User: The target is a CP12 domain-containing protein from Cyanobacteriota.

Target sequence: MGWFSKPKIENELGQYLPDSDAQPCTESEEIGARNRSQAQKKCEKTAEEYGGTDAQVSPTDRAGRWDCKFKVWR

Starting antibody Fv, numbered sequentially along each chain: VH: QVQLKESGPGILQPSQTLSLTCSFSGFSSSSFGDEISWIRQPSGKGLEWLAHIYFEDDEDYNPSLKSRLKISKDTSNNQVFLKITSVDTADTATYYCVQTDVFYWGQGTSVTVSS VL: DIVLTQSPGSLAVSLGQRATISCRASESLLLNKYNFLHWYQQKPGQPPKLLIYRASNRASGIPDRFSGSGSRTDFTLTINPVEADDVATYYCQQDVGDPDTFGAGTKLEIK

Structure prediction before any mutation:
């Protein structure tokens, strides 16, 4: 689950940003981390690499696995 | 199946550097990474997290011990290493490596720092 | 660091009775509706084994006589009924803060 490799985000019209006509899209990625604090930091770093904001983690049904969500405008 | 085995010197003297090896096998490229933590437990006492190395090679350390710890890995041989410098008797413990994706523990290796 | 204080340090319980183990955290472990408190069982010569995750969820293969409860800073592991196989040391652990921390353990014995 989730995407691990690339920073490119397309909007609903197949256009790459930057920011003309940008609308928020929520990206989601499962990550591994020892605790919530580290998961949050890792999620924020991931979001930054994609040019995103509002990174937030929540636990999954497995200890040490986290749902990382963030917003990217496209 | 995931298997982890720790190895270390057994006994060493104060001021020496403790070198530990975690050898692992059976992980896949899906949800099983080579993300490994080291945790120690003095005899009859509680558990203390020491260090973690991530799939992406980032490293985390217990802040109270960070100046003495170094974690590293050799992915070609499926091994993770921990070094603890300047040991003393307080470092006597059983040391575990733990694969954190599925929270699977090795059997532990006993280390005694004798004065 | 978040300090987890377990009580009692040890207890002796008759077979078939209830054992109750407490874990108290120095700050709240509740974040985004989850309590980041976990319980482990450790028998001598063995690594710890996960019993309960996020305060109240039994791990796979754990019998329902093990249960967890509590929220924020006060958590309880209950074993009812206690069986001979339950002789072990029990640890709480939190993973909301960094570093992860463990309680000092509670040793369960049969009297």
């Amino acid at each position: 689950m989730g995407w691990f490799s690339k920073p490119k985000i397309e909007n609903e019209l197949g256009q790459y940003l930057p920011d003309s006509d940008a609308q928020p899209c929520t990206e989601s990625e499962e990550i591994g981390a020892r605790n919530r604090s580290q998961a949050q930091k890792k999620c924020e770093k991931t979001a930054e690499e994609y040019g995103g904001t509002d990174a937030q983690v929540s636990p999954t049904d497995r200890a040490g696995r986290w749902d990382c969500k963030f917003k990217v405008w496209r | 199946q995931v298997q982890l085995k720790e190895s270390g010197p057994g006994i060493l003297q104060p001021s020496q550097t403790l070198s530990l090896t975690c050898s692992f096998s059976g992980f896949s490229s899906s949800s099983f990474g080579d993300e490994i933590s080291w945790i120690r437990q003095p005899s009859g006492k509680g558990l203390e997290w020491l260090a973690h190395i991530y799939f992406e090679d980032d490293e985390d350390y217990n802040p109270s011990l960070k100046s003495r710890l170094k974690i590293s890995k050799d992915t070609s041989n499926n091994q993770v290493f921990l070094k603890i410098t300047s040991v003393d008797t307080a470092d006597t413990a059983t040391y575990y490596c733990v694969q954190t994706d599925v929270f699977y523990w090795g059997q532990g290796t006993s280390v005694t720092v004798s004065s | 660091d978040i300090v987890l204080t377990q009580s009692p340090g040890s207890l002796a319980v008759s077979l078939g009775q209830r054992a109750t183990i407490s874990c108290r955290a120095s700050e709240s472990l509740l974040l985004n509706k989850y309590n980041f408190l976990h319980w482990y069982q450790q028998k001598p010569g063995q690594p710890p084994k996960l019993l309960i995750y996020r305060a109240s969820n039994r791990a796979s293969g754990i019998p329902d006589r093990f249960s967890g409860s509590g929220s924020r800073t006060d958590f309880t592991l209950t074993i009812n009924p206690v069986e001979a196989d339950d002789v072990a040391t029990y640890y709480c652990q939190q993973d909301v803060g960094d570093p992860d921390t463990f309680g000092a353990g509670t040793k369960l014995e049969i009297k």

Every structure and binding outcome here is computed rather than measured.

Which is predicted to bind more tightly, the parent sequence or heavy S37D with light F36T/D100L?

Reply: The parent sequence. There, heavy S37 hydrogen-bonds to target R34, light D100 forms a salt bridge with R34 and a hydrogen bond to N35, and light F36 lies against target R36, P59 and W66. The mutant has no reliable pose, but losing the ring and the light-chain charge may outweigh the added aspartate.

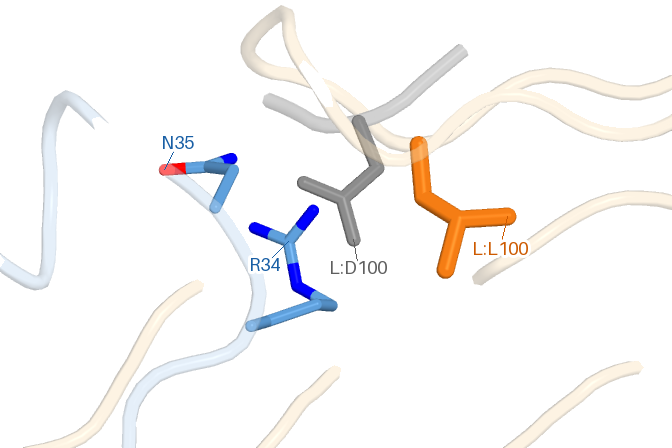
Light D100L near target R34 and N35, with the old side chain gray, the new one orange and target residues blue. The close-ups each come from a single predicted structure, whose polar contacts are dashed; the discussion ignores those that don't recur across predictions.

User: Would heavy D60S with light F36R/D100Q be a stronger or weaker candidate?

Reply: Far weaker, by prediction, with no clear placement. Heavy D60 normally hydrogen-bonds to target Q38. The light substitutions remove an acid from target R34 and put a positive charge near target R36, both plausibly costly.

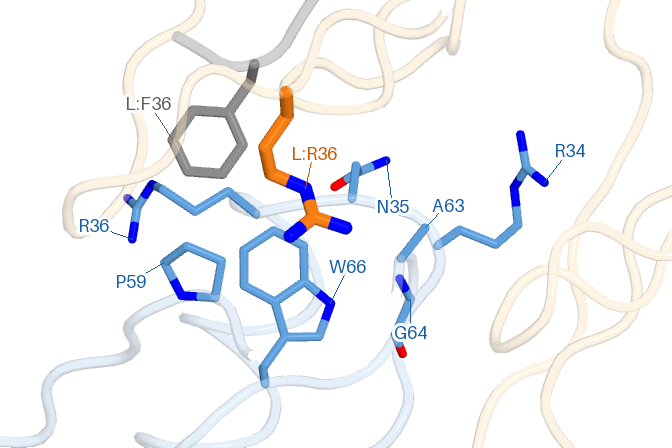
Light F36R, overlaid on the parent pose, near target R36, P59 and W66.

User: Suppose heavy E35S and light D98Q/D100A are present. Does the binder become poorer?

Reply: Yes, it is predicted to be much poorer. In the parent, heavy E35 only grazes target G32, whereas light D98 hydrogen-bonds to target Q38 and light D100 pairs with target R34. The new contacts are uncertain, but stripping acids probably suits this arginine-rich site badly.

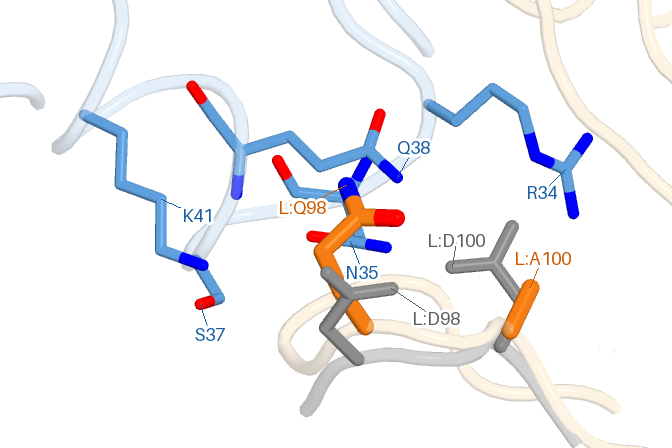
Light D98Q/D100A, overlaid on the parent pose, near target R34, N35 and Q38.

User: Compare heavy D101R plus light V96P/G97D with the parent sequence: which binds more tightly?

Reply: The predictions favor the parent. Its heavy D101 rests against target R65, light V96 brushes target R36 and S37, and the light G97 backbone hydrogen-bonds to target N35. The mutant cannot be placed reliably; charge repulsion or a distorted CDR-L3 could be responsible.

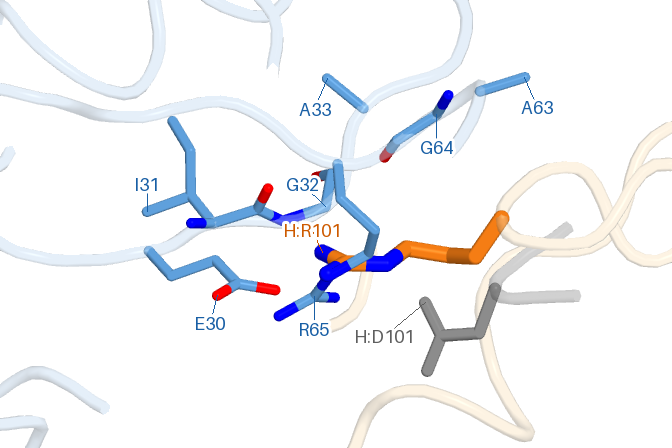
Heavy D101R, overlaid on the parent pose, near target A63, G64 and R65.

User: Is light F36R/V96I/D100L a stronger or weaker candidate?

Reply: Weaker, the predictions suggest, and its pose is unresolved. Light V96I is conservative, but the other substitutions remove the aromatic contact with target P59 and W66 and the salt bridge to target R34. Their separate costs are unknown.

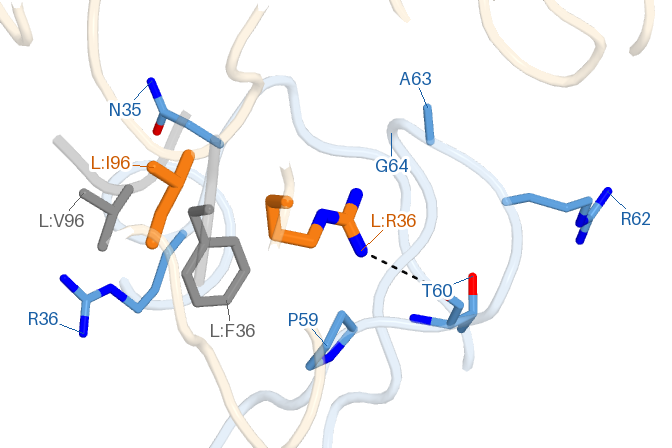
Light F36R/V96I near target N35, R36 and P59.

User: Would light Y34D alone make a poorer binder?

Reply: Yes, its predicted binding is poorer. Light Y34, in CDR-L1, sits against target P59. No dependable pose emerges for the mutant, but aromatic rings pack well on proline, and a short, charged aspartate is probably a poor replacement.

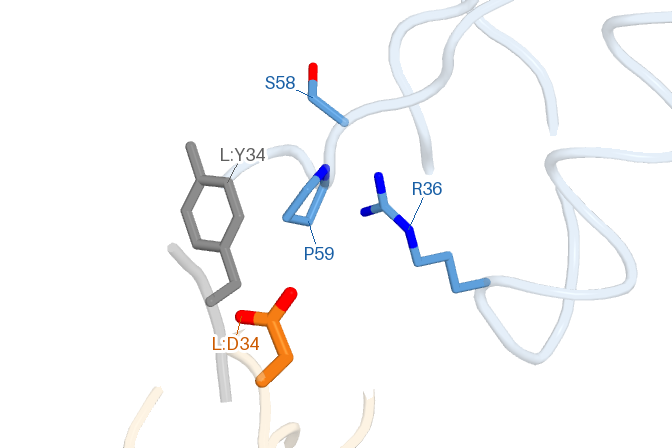
Light Y34D near target R36, S58 and P59.

User: Which binds more tightly, the parent sequence or heavy Y54F/D101T with light D95N/G97S?

Reply: The parent is expected to. Heavy Y54F removes the hydroxyl that can bond to target Q38. The other substitutions alter heavy D101 beside target R65, and light D95 and G97, whose backbones bond to target R36 and N35 respectively. With the mutant's placement uncertain, no single cause stands out.

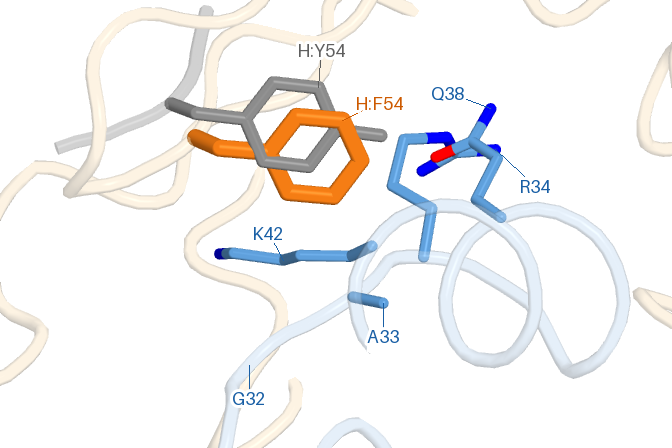
Heavy Y54F, overlaid on the parent pose, near target A33, Q38 and K42.

User: Would heavy D58N/D60F with light L31I be stronger or weaker?

Reply: Weaker, as modelled, with no settled pose. In the parent, heavy D58 has no lasting target contact, heavy D60 hydrogen-bonds to target Q38, and light L31 leans on target R36. Phenylalanine cannot keep that hydrogen bond, which may contribute.

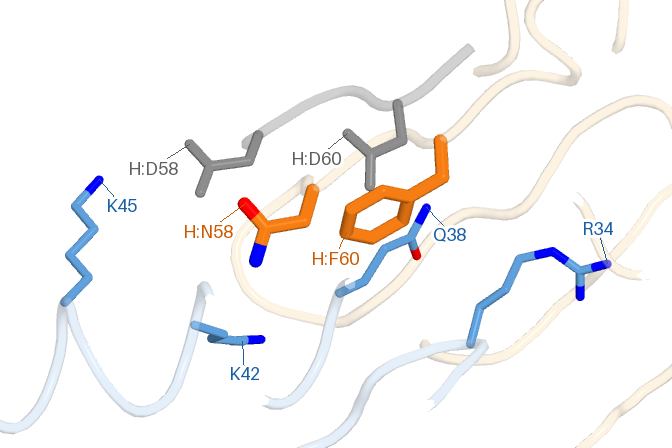
Heavy D58N/D60F near target Q38, K42 and K45.

User: Suppose heavy H52D is present. Is the binder poorer?

Reply: No, it is predicted to be better. Heavy H52, in CDR-H2, lies against target R34; aspartate keeps that contact and adds a salt bridge. The charge pairing apparently outweighs the loss of heavy S37's hydrogen bond to the same arginine. This mutant becomes the parent sequence.

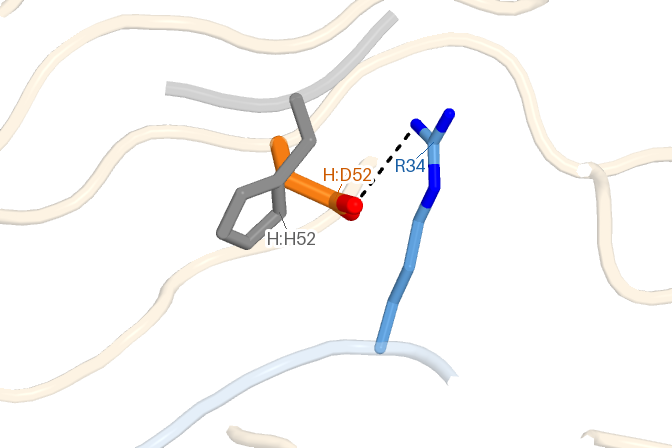
Heavy H52D beside target R34.

User: Compare light V96P with this new parent: which binds more tightly?

Reply: The parent, by a large predicted margin. Light V96 only skims target R36 and S37, and the mutant has no trustworthy pose, so contacts alone do not explain this. Proline restricts the backbone and removes its amide hydrogen, which may disrupt the fit of CDR-L3.

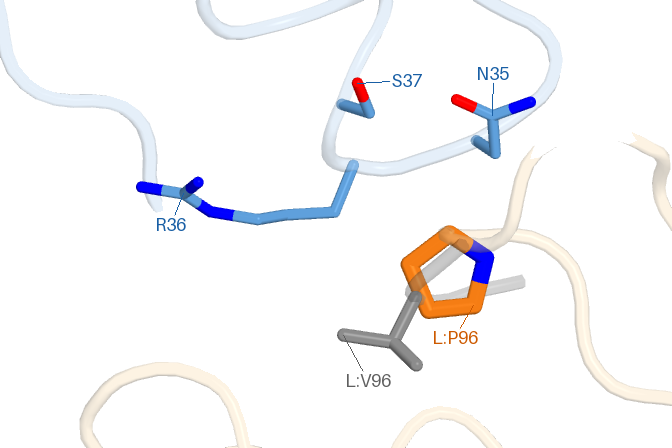
Light V96P, overlaid on the parent pose, near target N35, R36 and S37.

User: Is heavy F32G a stronger or weaker candidate?

Reply: Neither; its predicted binding is about the same. Heavy F32, in CDR-H1, hardly reaches target R65. Glycine makes no stable contact, while heavy E35 gains a salt bridge to that arginine. The ring seems dispensable in this pose, and the parent sequence stays.

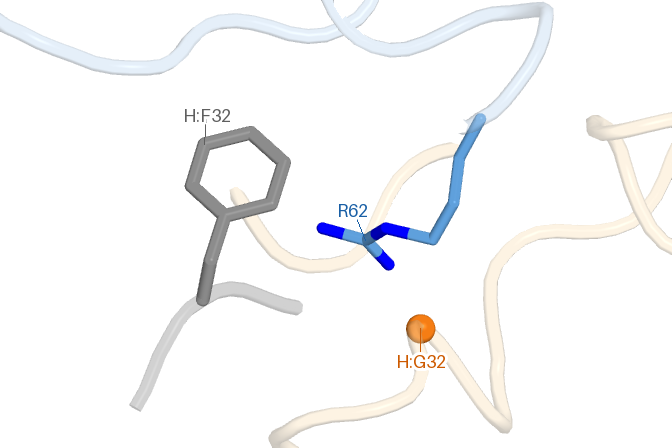
Heavy F32G near target R62, with the parent overlaid on the mutant's pose.

User: Would heavy E35G/D58Y/D60S make the binder poorer?

Reply: No, predicted binding improves. Heavy G35 gives up a hydrogen bond to the backbone of target A33, but heavy Y58 reaches target K42, where aspartate had no steady contact, and heavy S60 hydrogen-bonds to target Q38, which D60 merely touches in this parent. Heavy D34 and D101 also gain salt bridges to target R65 and R62 respectively. The credit cannot be divided, and all three substitutions enter the parent sequence.

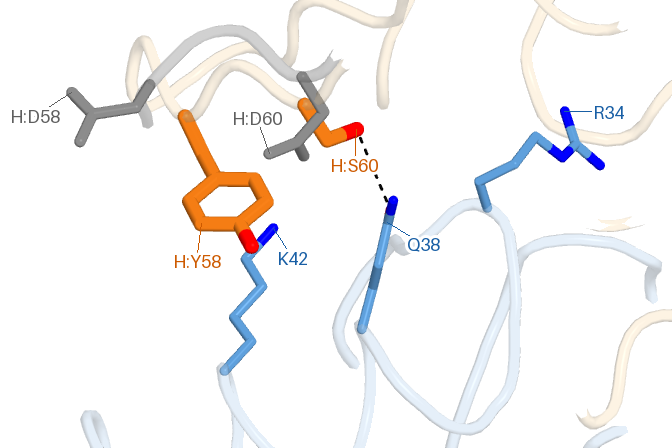
Heavy D58Y/D60S near target R34, Q38 and K42.

User: Which binds more tightly, heavy V102R or the updated parent?

Reply: The parent, according to the predictions. Heavy V102, in CDR-H3, grazes target R34 and A63. Arginine hydrogen-bonds to the R34 backbone and presses against A63, so the added contacts do not explain the decline. Positive charge near target R34 may offset them.

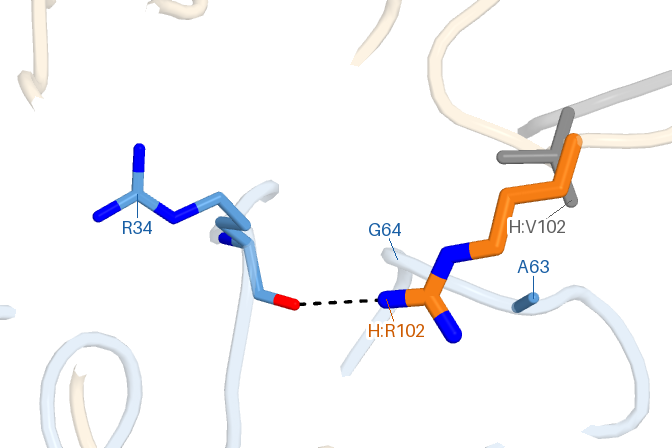
Heavy V102R near target R34, A63 and G64.

User: Would heavy D34N with light D98Q/P99H be stronger or weaker?

Reply: Much weaker in the predictions, with no well-defined pose. In the parent, heavy D34 pairs with target R65, light D98 hydrogen-bonds to target N35 and Q38, and light P99 just touches N35. Neutralizing the acids or loosening the loop could each hurt.

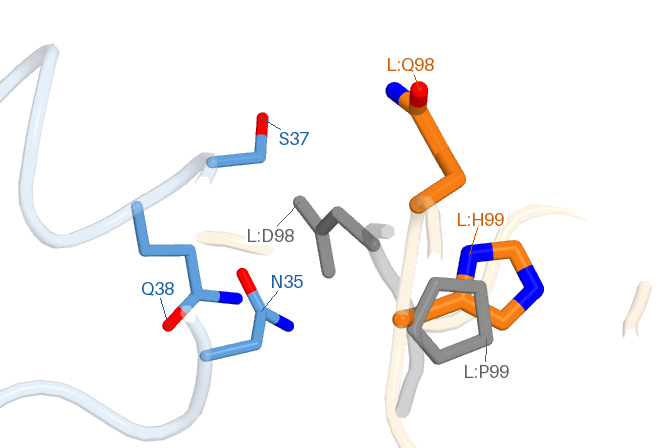
Light D98Q/P99H near target N35, S37 and Q38.

User: Suppose heavy D101L/V102R and light N32D/G97D are present. Does binding suffer?

Reply: No, it is predicted to improve, and all four are kept. The pose shifts. Where light G97 offered a backbone hydrogen bond to target N35, D97 forms a salt bridge with target R36 and hydrogen-bonds to target S37. Light D32 meets target P59, whereas N32 only brushed target R36 and Q56.

Heavy L101 trades the salt bridge with target R62 for packing against target R34 and G64, and heavy R102 lies against R34 despite their like charges. Heavy D52 regains its salt bridge to R34, and heavy D52 and Y54 replace S60 in hydrogen-bonding to target Q38. Heavy D34 loses its bridge to target R65, and heavy Y54 leaves target G32.

Heavy V102R is unfavorable alone, and light G97D appears in an earlier losing mutant, so the benefit probably depends on the combination.

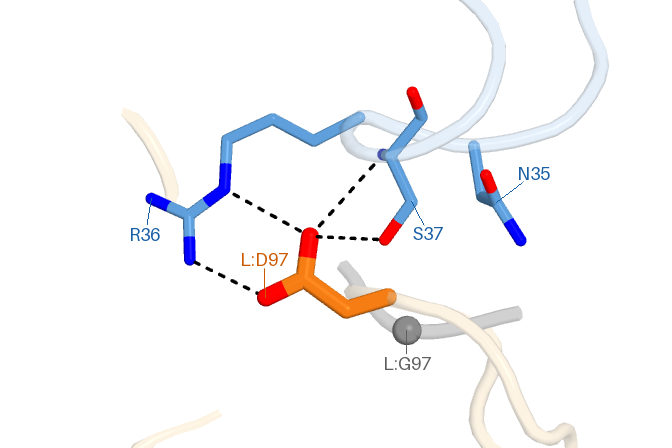
Light G97D near target N35, R36 and S37.

User: Which design is best overall, and what does this target want?

Reply: That last mutant, predicted to bind far better than the start and modelled with a confident interface. It carries heavy E35G/H52D/D58Y/D60S/D101L/V102R and light N32D/G97D.

Final sequence: VH: QVQLKESGPGILQPSQTLSLTCSFSGFSSSSFGDGISWIRQPSGKGLEWLADIYFEDYESYNPSLKSRLKISKDTSNNQVFLKITSVDTADTATYYCVQTLRFYWGQGTSVTVSS VL: DIVLTQSPGSLAVSLGQRATISCRASESLLLDKYNFLHWYQQKPGQPPKLLIYRASNRASGIPDRFSGSGSRTDFTLTINPVEADDVATYYCQQDVDDPDTFGAGTKLEIK

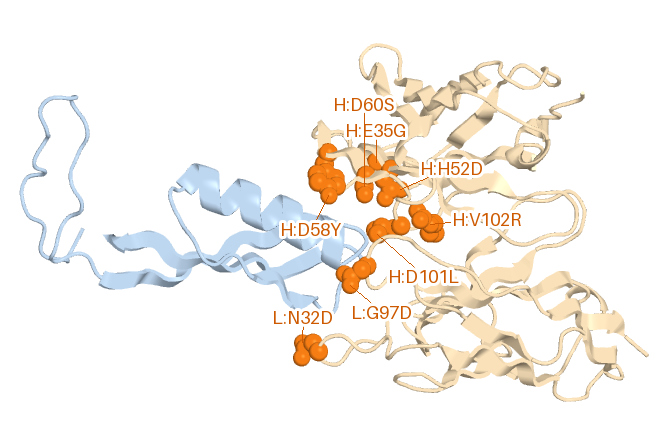
The final complex, with the target pale blue, the binder pale orange and side chains that differ from the start as orange spheres.

The predictions favor acids around target R34, supplied by heavy D52 and light D98 and D100; heavy H52D is the only gain isolated by a single substitution. The favored design also has an acid at light 97 for target R36 and S37, tyrosines at heavy 54 and 58 against target Q38 and K42, and leucine at heavy 101 against target R34 and G64. Around target P59 and W66, it uses aromatic and nonpolar side chains: light Y34, F36 and L31.

The predictions disfavor proline at light 96, aspartate at light 34, and heavy V102R on its own. Every mutant replacing light F36, D98 or D100 also fares worse, though always alongside other substitutions, so keeping that ring and those acids is the safer expectation.